A binder for this site on a bacterial VRR-NUC domain-containing protein faces a surface of mixed chemistry. Helices present leucines, a valine and a tryptophan alongside aspartates and glutamines, so covering the nonpolar side chains also means accommodating polar groups that are costly to strip of water. The structures and binding outcomes described here are all computed predictions, and none comes from an experiment.

Target sequence: MPGLERDATRWGRRTVTASRCPDDRISEKAFSQLVVDLAHLLGWSVYRTWLSVRSPAGFPDLVLAKPGRPLILAELKSERGRLSPAQEQWLAVLRQVPGIAVFVWRPSDWDAIVAVLQGVGDGAAP

Starting antibody Fv: VH: DVQLVESGGGLVQPGGSLRLSCTVSGITFIFDLFTWVRQAPGKGLEYIGYIYSGDGTNYADSVKGRFTISKDTSKNTVYLQMNSLRAEDTAVYYCARLNLRRRAFDLWGQGTLVTVSS VL: DIQMTQSPSTLSASVGDRVTITCQSSQNINDGHNFSWYQQKPGKAPKLLIYWASRLQSGVPSRFSGSGSGTEFTLTISSLQPDDFATYYCAGFDSGSGFTFGQGTKLEIK

Co-folded model of the target and the binder:
């Protein structure tokens, strides 16, 4: 199996007739790698802030750049992960900066993430 | 393990329409990019397009405006709607998964034959 | 759009031979990450052999290798086996137009 985390069920220990492994239970680490791989496929340069031991607390996880496109700053979360107060503070500041795009991306946003990175008008990011 | 199974191929007249299905099993459907690739008899492989949402957004010029890729995640199925079919659309149509990390098609269905003949 | 040109179109070889197939892209594929090789046998779907120009897909024998960068890429089979007679395709990715396959190289038994 690739680095994706597979959960047999998100409904816990109850008897369920539906699927055992919903994709929305993917870990934040596995989701981050999917986003990075997608961005590289679509021609983006990717900077991962966690690769720097001196990154300020709460700064977004990814900086994405592509010629002709707005700079993207993205915080990545598991589906149920919470933003820390430091993350919220950074996002609030960054969203006021003109000319950049700032996102909080979760696995359920996958289709929107692909649309943003492709740059197609009809599939524009939320 | 993981299987892609195409269906819906057959004989159709020029100008007609046909809908192909690709049923996916053994993997989670949400994060994968699925594609259609075709192969005319005795010819090479031709990329058609891929899908990441309810409607596909990347198509080869040869099919743009005539073919539509869509998906239904509740049925784990990807579709290829083909309209205004031409003789040159005669081919085996494969469904394939684009592996994002490898940037390559690491899973393929067995294909379904579409014949467009007057 | 990216164009991929393979050579030769047909290659006849014997078991044990070293075989080389080349593929040229119309656009520079800087690091080769958007370049891959496939094998297809008659009546079967293609199989991925090489991704990132030089990385071997799981389950593919080590006699297969890939190399290249920029505009020129090579698939090598170091000692041809009976199972290797097939058609081989290269593919490249362009973010605007998607994937493009080369026209194929048919490897036939001599």
């Amino acid at each position: 199996m690739p680095g994706l985390e597979r959960d047999a069920t998100r409904w816990g220990r109850r008897t369920v007739t539906a699927s055992r492994c919903p994709d929305d239970r993917i870990s934040e680490k596995a989701f981050s790698q999917l986003v990075v791989d997608l961005a590289h496929l679509l021609g983006w340069s990717v900077y991962r802030t966690w690769l720097s031991v001196r990154s300020p607390a709460g700064f977004p996880d990814l900086v994405l750049a592509k010629p002709g496109r707005p700079l993207i700053l993205a915080e990545l979360k598991s589906e149920r992960g919470r933003l820390s107060p430091a993350q919220e503070q950074w996002l609030a500041v960054l969203r006021q900066v003109p000319g950049i795009a700032v996102f909080v991306w979760r696995p359920s946003d996958w289709d929107a993430i692909v649309a943003v990175l492709q740059g197609v008008g009809d599939g524009a990011a939320p | 393990d993981v299987q892609l199974v195409e269906s819906g191929g057959g004989l159709v007249q020029p100008g007609g329409s046909l809908r192909l299905s690709c049923t996916v099993s053994g993997i989670t459907f949400i994060f994968d990019l699925f594609t259609w690739v075709r192969q005319a008899p005795g010819k090479g492989l031709e990329y058609i397009g891929y899908i990441y949402s309810g409607d596909g957004t990347n198509y080869a010029d040869s099919v743009k405006g005539r073919f539509t890729i869509s998906k239904d995640t509740s049925k784990n199925t990807v579709y290829l709607q083909m309209n205004s079919l031409r003789a040159e659309d005669t081919a085996v149509y494969y469904c394939a998964r684009l592996n994002l990390r490898r940037r390559a098609f690491d899973l393929w269905g067995q294909g379904t034959l579409v014949t467009v003949s007057s | 759009d990216i164009q991929m040109t393979q050579s030769p179109s047909t290659l006849s070889a014997s078991v044990g031979d070293r075989v080389t197939i080349t593929c040229q892209s119309s656009q520079n594929i800087n690091d080769g990450h958007n370049f891959s090789w496939y094998q297809q046998k008659p009546g079967k779907a293609p199989k991925l052999l090489i991704y990132w120009a030089s990385r071997l897909q799981s389950g593919v024998p080590s006699r297969f290798s890939g190399s290249g960068s920029g505009t020129e890429f090579t698939l090598t089979i170091s000692s041809l086996q009976p199972d290797d007679f097939a058609t081989y395709y290269c593919a490249g990715f362009d973010s605007g137009s998607g994937f493009t396959f080369g026209q194929g190289t048919k490897l036939e038994i001599k």

Numbering is sequential along each chain and follows no antibody scheme. Binder residues are marked heavy or light, and all others belong to the target. In the starting model, heavy Phe31 and heavy Leu100 meet at Trp110, heavy Tyr52 rests on Val114, and heavy Arg101 forms a salt bridge with Asp37. Each variant is built on, and compared with, the best design so far, called the incumbent.

The first variant has phenylalanine in place of heavy Leu33 and histidine in place of light Phe93. It is a better predicted binder and becomes the incumbent. The leucine only grazes Leu38, Leu41 and Trp110, whereas heavy Phe33 sits against all three and Val114. Light residue 93 touches Leu41 in either form. Fuller coverage of the nonpolar patch by the larger ring is the likely benefit, although the two substitutions are not tested separately.

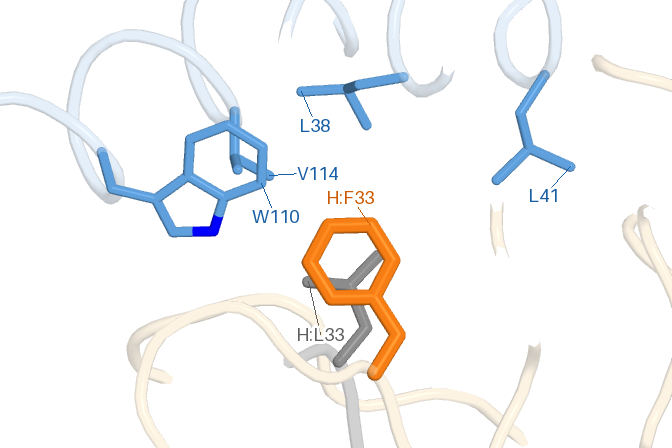
Phenylalanine (orange) in place of heavy Leu33 (gray), with target Leu38, Leu41, Trp110 and Val114 in blue. In every panel, a dashed line is a polar contact in that particular model; the description keeps to bonds found in a majority of the models.

With glutamine in place of heavy Phe31, threonine in place of heavy Arg101 and leucine in place of heavy Arg103, the design ranks far lower and is set aside. The antibody adopts a different pose. Heavy residue 31 leaves Asp23, Ile26, Leu34 and Trp110 for Val120 and a backbone hydrogen bond to Gln118. Heavy residue 101 gives up the Asp37 salt bridge and moves to Trp110, while heavy residue 103 trades His40 and Leu41 for Leu34. Losing an aromatic ring and two positive charges together may remove what holds the original orientation.

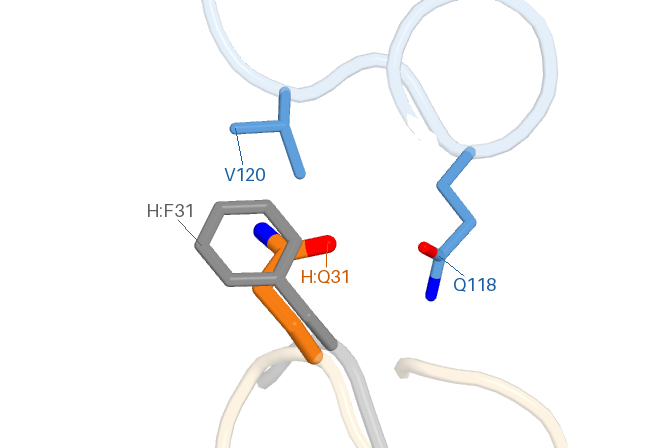
Glutamine in place of heavy Phe31, with target Gln118 and Val120 and the earlier binder overlaid on the new pose.

Glutamine in place of heavy Phe31 is next combined with threonine in place of heavy Tyr52 and leucine in place of heavy Gly56. The ranking is essentially unchanged, and the incumbent stays. In a shifted pose, the glutamine keeps Leu34 and Trp110 but exchanges Asp23 and Ile26 for Trp11. The threonine retains Val114 and loses Gln118. Heavy Leu56 reaches Val114, Ala115, Gln118 and Val120, where glycine makes no stable contact, and this added surface may offset the loss of two rings.

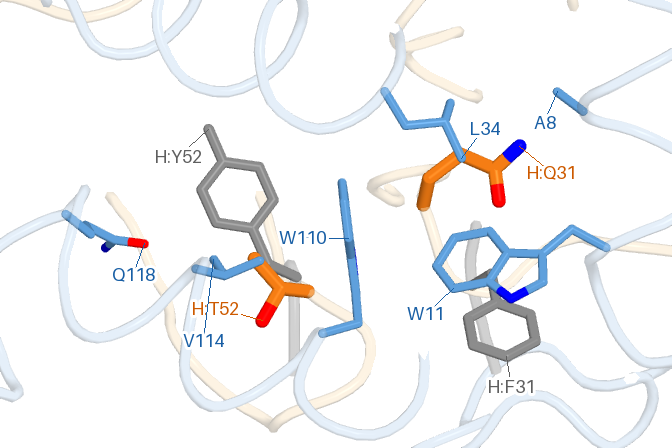
Glutamine in place of heavy Phe31 and threonine in place of heavy Tyr52, with target Trp11, Leu34, Trp110, Val114 and Gln118 and the earlier binder overlaid on the new pose.

Leucine in place of heavy Phe33, together with tyrosine in place of heavy Arg101, gives a much poorer predicted binder. Of the patch that the phenylalanine covers, the leucine holds only Leu41. The tyrosine cannot form the Asp37 salt bridge and, in a different pose, lies against Pro22, Leu34 and Trp110, hydrogen bonding to the backbone of Asp23. These new contacts apparently do not repay the losses, and neither substitution is kept.

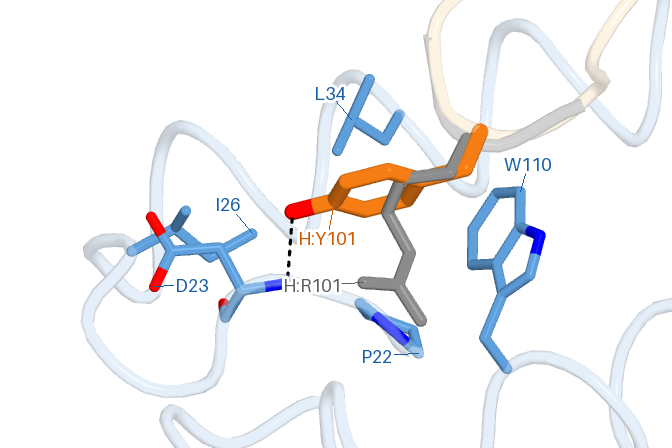
Tyrosine in place of heavy Arg101, with target Pro22, Asp23, Ile26, Leu34 and Trp110 and the earlier binder overlaid on the new pose.

A variant with threonine in place of heavy Tyr52 and methionine in place of heavy Leu98 ranks far below the incumbent. The threonine again keeps Val114 and loses Gln118, and the methionine touches Leu41 as the leucine does. As the pose shifts, heavy Ser53 gains hydrogen bonds to Trp110 and Asp111. The tyrosine may be missed more with no leucine at heavy position 56 to compensate, but the contacts do not explain so large a drop.

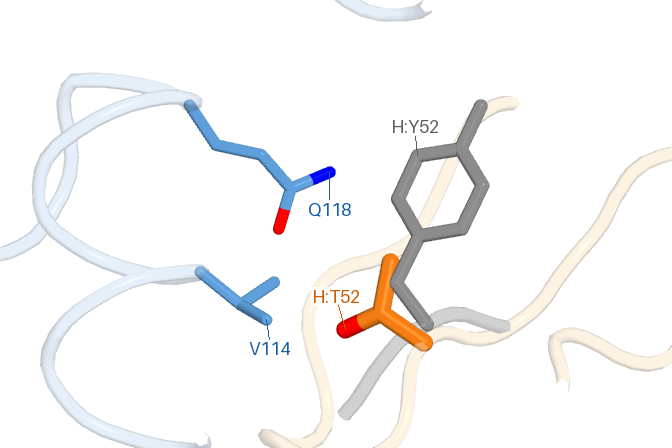
Threonine in place of heavy Tyr52, with target Val114 and Gln118 and the earlier binder overlaid on the new pose.

The next variant carries phenylalanine in place of heavy Ile30, leucine in place of heavy Tyr52 and isoleucine in place of heavy Leu100. It ranks higher, and all three substitutions are carried forward. The pose shifts so that heavy Leu52 spans Leu41, Leu42 and Val114, with a backbone hydrogen bond to Trp110. Gln118, previously against the tyrosine, now hydrogen bonds to the backbone of heavy Thr57. Heavy residue 100 moves from Trp110 to Asp37, Leu38 and Leu41, and heavy Phe33 exchanges Leu38 and Val114 for Leu34. Heavy residue 30 is marginal before and after, so the gain plausibly comes from the two aliphatic side chains fitting against the target's leucines.

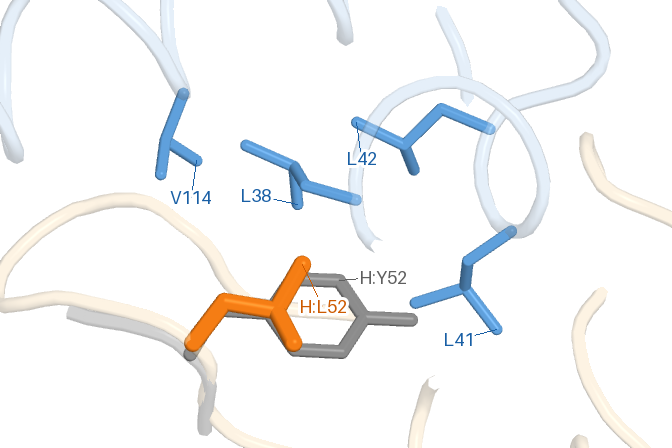
Leucine in place of heavy Tyr52, with target Leu38, Leu41, Leu42 and Val114 and the earlier binder overlaid on the new pose.

Isoleucine in place of heavy Phe30, asparagine in place of heavy Asp32 and serine in place of heavy Asp55 yield a better predicted binder, which becomes the incumbent. After another shift in pose, the restored isoleucine rests on Pro22, whereas the phenylalanine only brushes Cys21. Heavy residue 32 has no lasting contact in either form, and heavy residue 55 remains at the fringe of Gln118. Removing two negative charges near an aspartate-bearing site may help, but the contacts do not establish the cause.

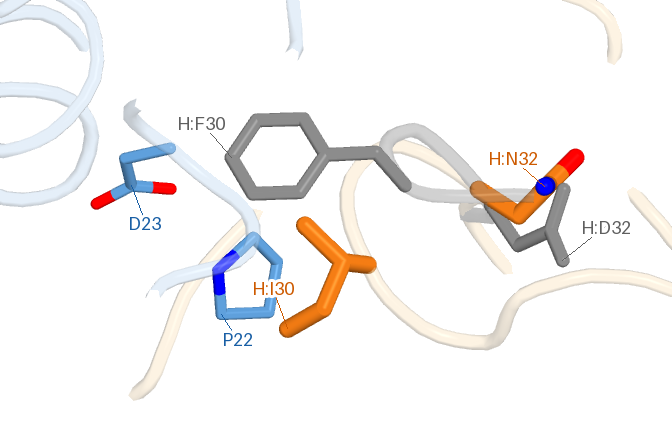
Isoleucine in place of heavy Phe30 and asparagine in place of heavy Asp32, with target Pro22 and Asp23 and the earlier binder overlaid on the new pose.

With tyrosine in place of heavy Leu52 and phenylalanine in place of heavy Ile100, the design ranks much lower and is dropped. The tyrosine only skims Val114 and Gln118, giving up Leu41, Leu42 and the backbone bond to Trp110. The phenylalanine keeps the isoleucine's partners and adds Trp110, but heavy Phe33 moves from Leu34 and Trp110 to Leu38 and Val114. Two extra rings may crowd the centre of the interface, a cost that a new salt bridge from heavy Lys71 to Asp111 does not appear to cover.

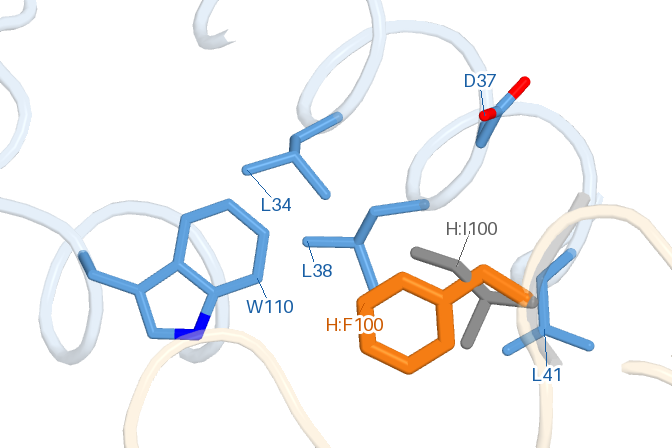
Phenylalanine in place of heavy Ile100, with target Leu34, Asp37, Leu38, Leu41 and Trp110.

Another variant has valine in place of heavy Ser53, histidine in place of heavy Asn58 and tryptophan in place of heavy Arg103. It is a far poorer predicted binder. In the incumbent, the serine lies against Asp111 and Val114, the asparagine grazes Gly123, and the arginine leans on Leu41. Each replacement adds bulk, but the variant cannot be placed reliably on the target, so the cause remains unresolved.

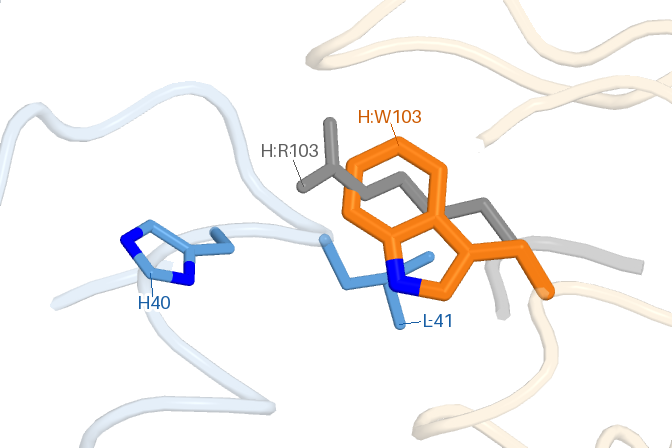
Tryptophan in place of heavy Arg103, with target His40 and Leu41.

Asparagine in place of both heavy Gly56 and heavy Leu98, with phenylalanine in place of heavy Ile100, sends the ranking far lower. Heavy Asn56 makes fuller contact with Val114 and Gln118, while heavy Asn98 loses the leucine's slight touch on Leu41. Heavy Phe100 again reaches Trp110, and heavy Phe33 again loses Leu34 and Trp110. The repetition suggests that the two rings compete for the same surface.

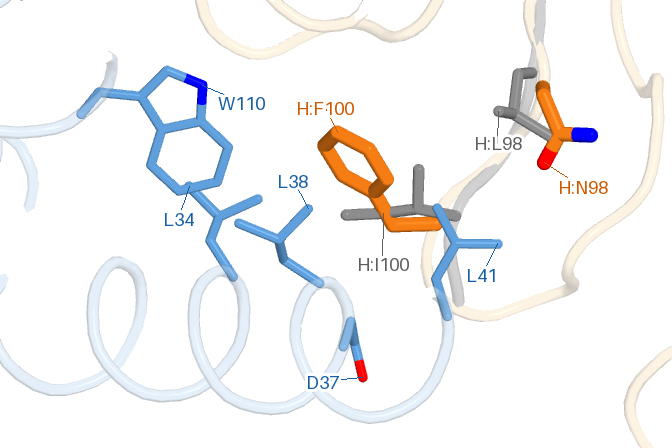
Phenylalanine in place of heavy Ile100 and asparagine in place of heavy Leu98, with target Leu34, Asp37, Leu38, Leu41 and Trp110.

A variant with arginine in place of heavy Thr57, asparagine in place of heavy Ile100 and valine in place of light Ser95 is a much poorer predicted binder than the incumbent. The arginine lies along Gln118 and Ala124 without the threonine's backbone hydrogen bond. The asparagine retains only Asp37, and heavy Leu52 also loses Leu41 as the pose shifts. Light residue 95 stays on Leu42. A polar amide is probably a poor partner for Leu38 and Leu41, though the lost hydrogen bond may matter too.

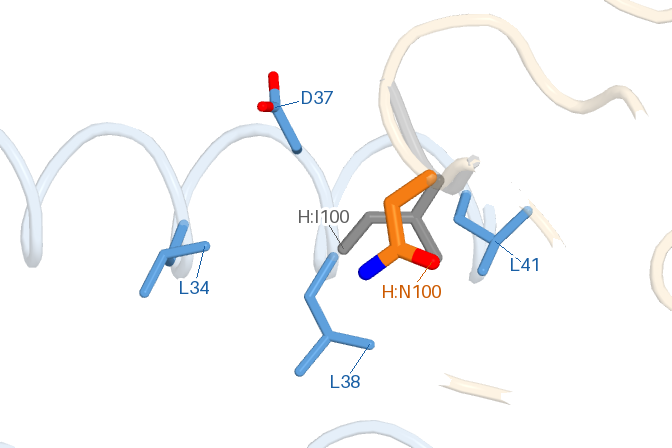
Asparagine in place of heavy Ile100, with target Leu34, Asp37, Leu38 and Leu41.

Leucine in place of heavy Thr57, glutamine in place of heavy Ile100 and threonine in place of heavy Arg101 come next. This variant ranks far lower, and its pose is too uncertain to assign contacts. In the incumbent, these positions supply the backbone bond to Gln118, nonpolar cover for Leu38 and Leu41, and contact with Gln33 and Asp37, respectively. Disturbing any of them could contribute.

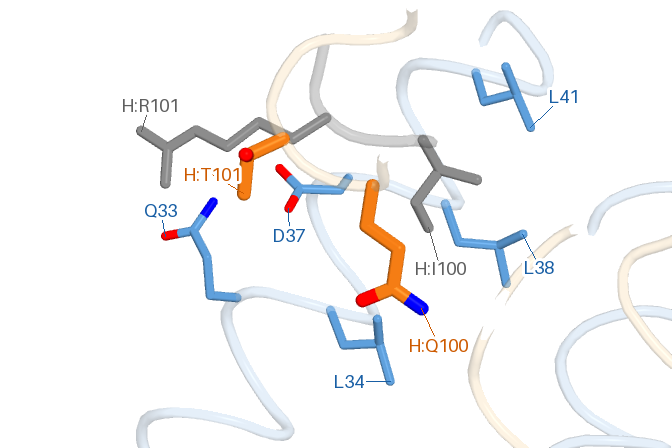
Glutamine in place of heavy Ile100 and threonine in place of heavy Arg101, overlaid on the earlier design's pose, with target Gln33, Leu34, Asp37, Leu38 and Leu41.

Tryptophan in place of heavy Tyr50, isoleucine in place of heavy Leu52 and phenylalanine in place of heavy Tyr59 produce a far poorer predicted binder, and the incumbent stands. The tryptophan settles on Leu41 and Leu42, which heavy Tyr50 hardly reaches, while heavy residue 52 withdraws to Val114 and Gln118 and loses its bond to Trp110. Heavy residue 59 lets go of Ala124 and Ala125. The larger ring may displace its neighbour, or isoleucine's branching near the backbone may fit badly here.

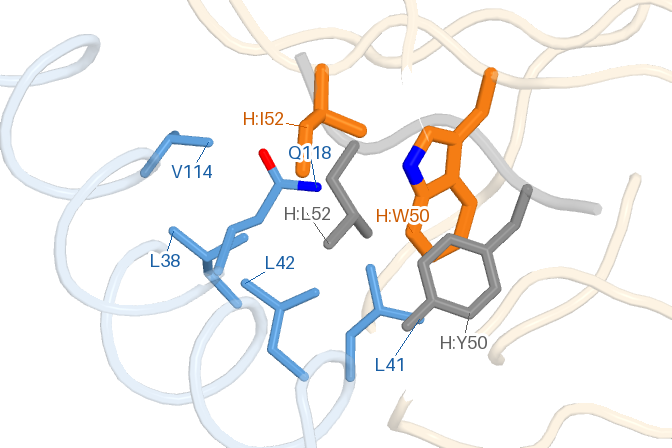
Isoleucine in place of heavy Leu52 and tryptophan in place of heavy Tyr50, with target Leu38, Leu41, Leu42, Val114 and Gln118.

With alanine in place of heavy Leu52 and tryptophan in place of heavy Arg101, the design ranks far below the incumbent. No dependable pose emerges, so any explanation rests on the old contacts. Alanine is probably too short to bridge Leu41, Leu42 and Val114, and tryptophan puts a bulky neutral ring where a flexible cation meets Gln33 and Asp37.

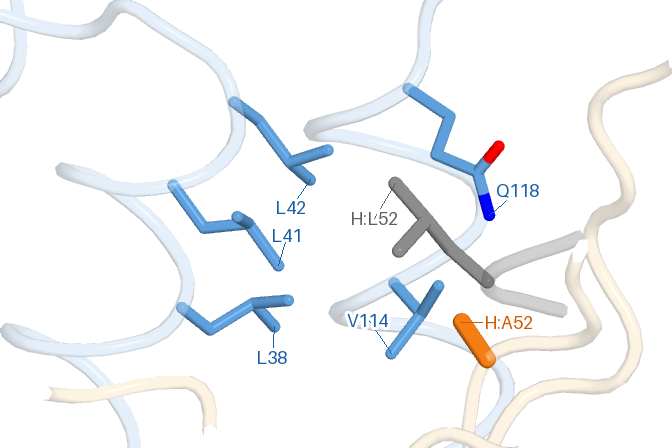
Alanine in place of heavy Leu52, with target Leu38, Leu41, Leu42, Val114 and Gln118.

A variant with alanine in place of heavy Gly54, aspartate in place of heavy Ser55 and leucine in place of heavy Ile100 ranks about level with the incumbent and is not adopted. Heavy residues 54 and 55 stay at the margins of Asp111 and Gln118. The leucine keeps Asp37 and Leu38 while trading Leu41 for Trp110, and heavy Arg101 regains a salt bridge with Asp37 that the incumbent lacks. Either aliphatic isomer seems acceptable at heavy position 100.

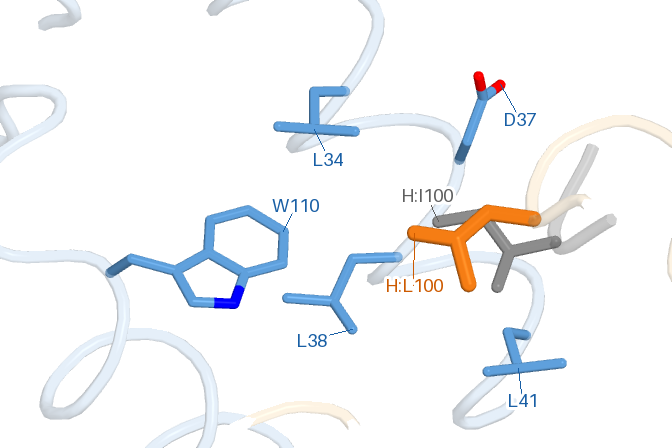
Leucine in place of heavy Ile100, with target Leu34, Asp37, Leu38, Leu41 and Trp110.

Valine in place of heavy Phe33, with aspartate in place of heavy Ser55, gives a poorer predicted binder. The valine makes no consistent contact, forfeiting the ring's hold on Leu34 and Trp110, and heavy Ile30 loses Pro22. The aspartate, like the serine, only grazes Gln118, and it also occurs in the preceding, level-ranked variant. The missing ring is therefore the likelier cause.

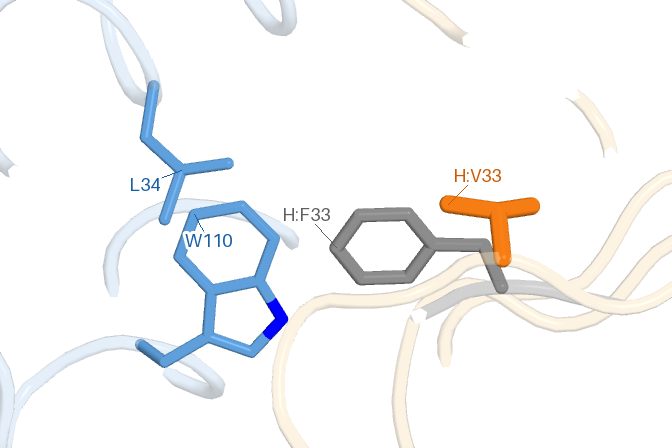
Valine in place of heavy Phe33, with target Leu34 and Trp110.

The best design overall is the seventh variant, which ranks far higher than the start and has a confidently predicted interface. It differs from the start by heavy Asn32, heavy Phe33, heavy Leu52, heavy Ser55, heavy Ile100 and light His93.

Final design: VH: DVQLVESGGGLVQPGGSLRLSCTVSGITFIFNFFTWVRQAPGKGLEYIGYILSGSGTNYADSVKGRFTISKDTSKNTVYLQMNSLRAEDTAVYYCARLNIRRRAFDLWGQGTLVTVSS VL: DIQMTQSPSTLSASVGDRVTITCQSSQNINDGHNFSWYQQKPGKAPKLLIYWASRLQSGVPSRFSGSGSGTEFTLTISSLQPDDFATYYCAGHDSGSGFTFGQGTKLEIK

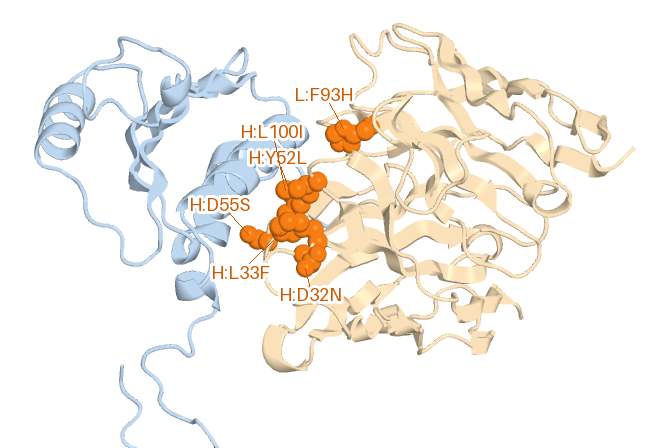
The final complex, with the target in pale blue, the binder in pale orange and the side chains that differ from the start as orange spheres.

The predictions favor a binder whose heavy chain covers the target's nonpolar helical surface with side chains of closely matched size. Phenylalanines at heavy positions 31 and 33 cover Leu34 and Trp110, leucine at heavy 52 bridges Leu41, Leu42 and Val114, and isoleucine or leucine at heavy 100 lies on Leu38. Around this core, the favored design keeps heavy Arg101 beside Gln33 and Asp37, a small serine at heavy 53 beside Asp111, a backbone hydrogen bond from heavy Thr57 to Gln118, and heavy Tyr59 on Ala124 and Ala125. Heavy Arg103, light His93 and light Ser95 complete the cover of Leu41 and Leu42.

Because the substitutions come in groups, the cautions are inferred from recurring patterns. The predictions disfavor a smaller side chain at heavy 33, an aromatic ring or polar amide at heavy 100, replacement of leucine at heavy 52, and loss of the arginine at heavy 101 or heavy 103. They also argue against bulk that wins a local contact at the cost of dislodging a well-placed neighbour.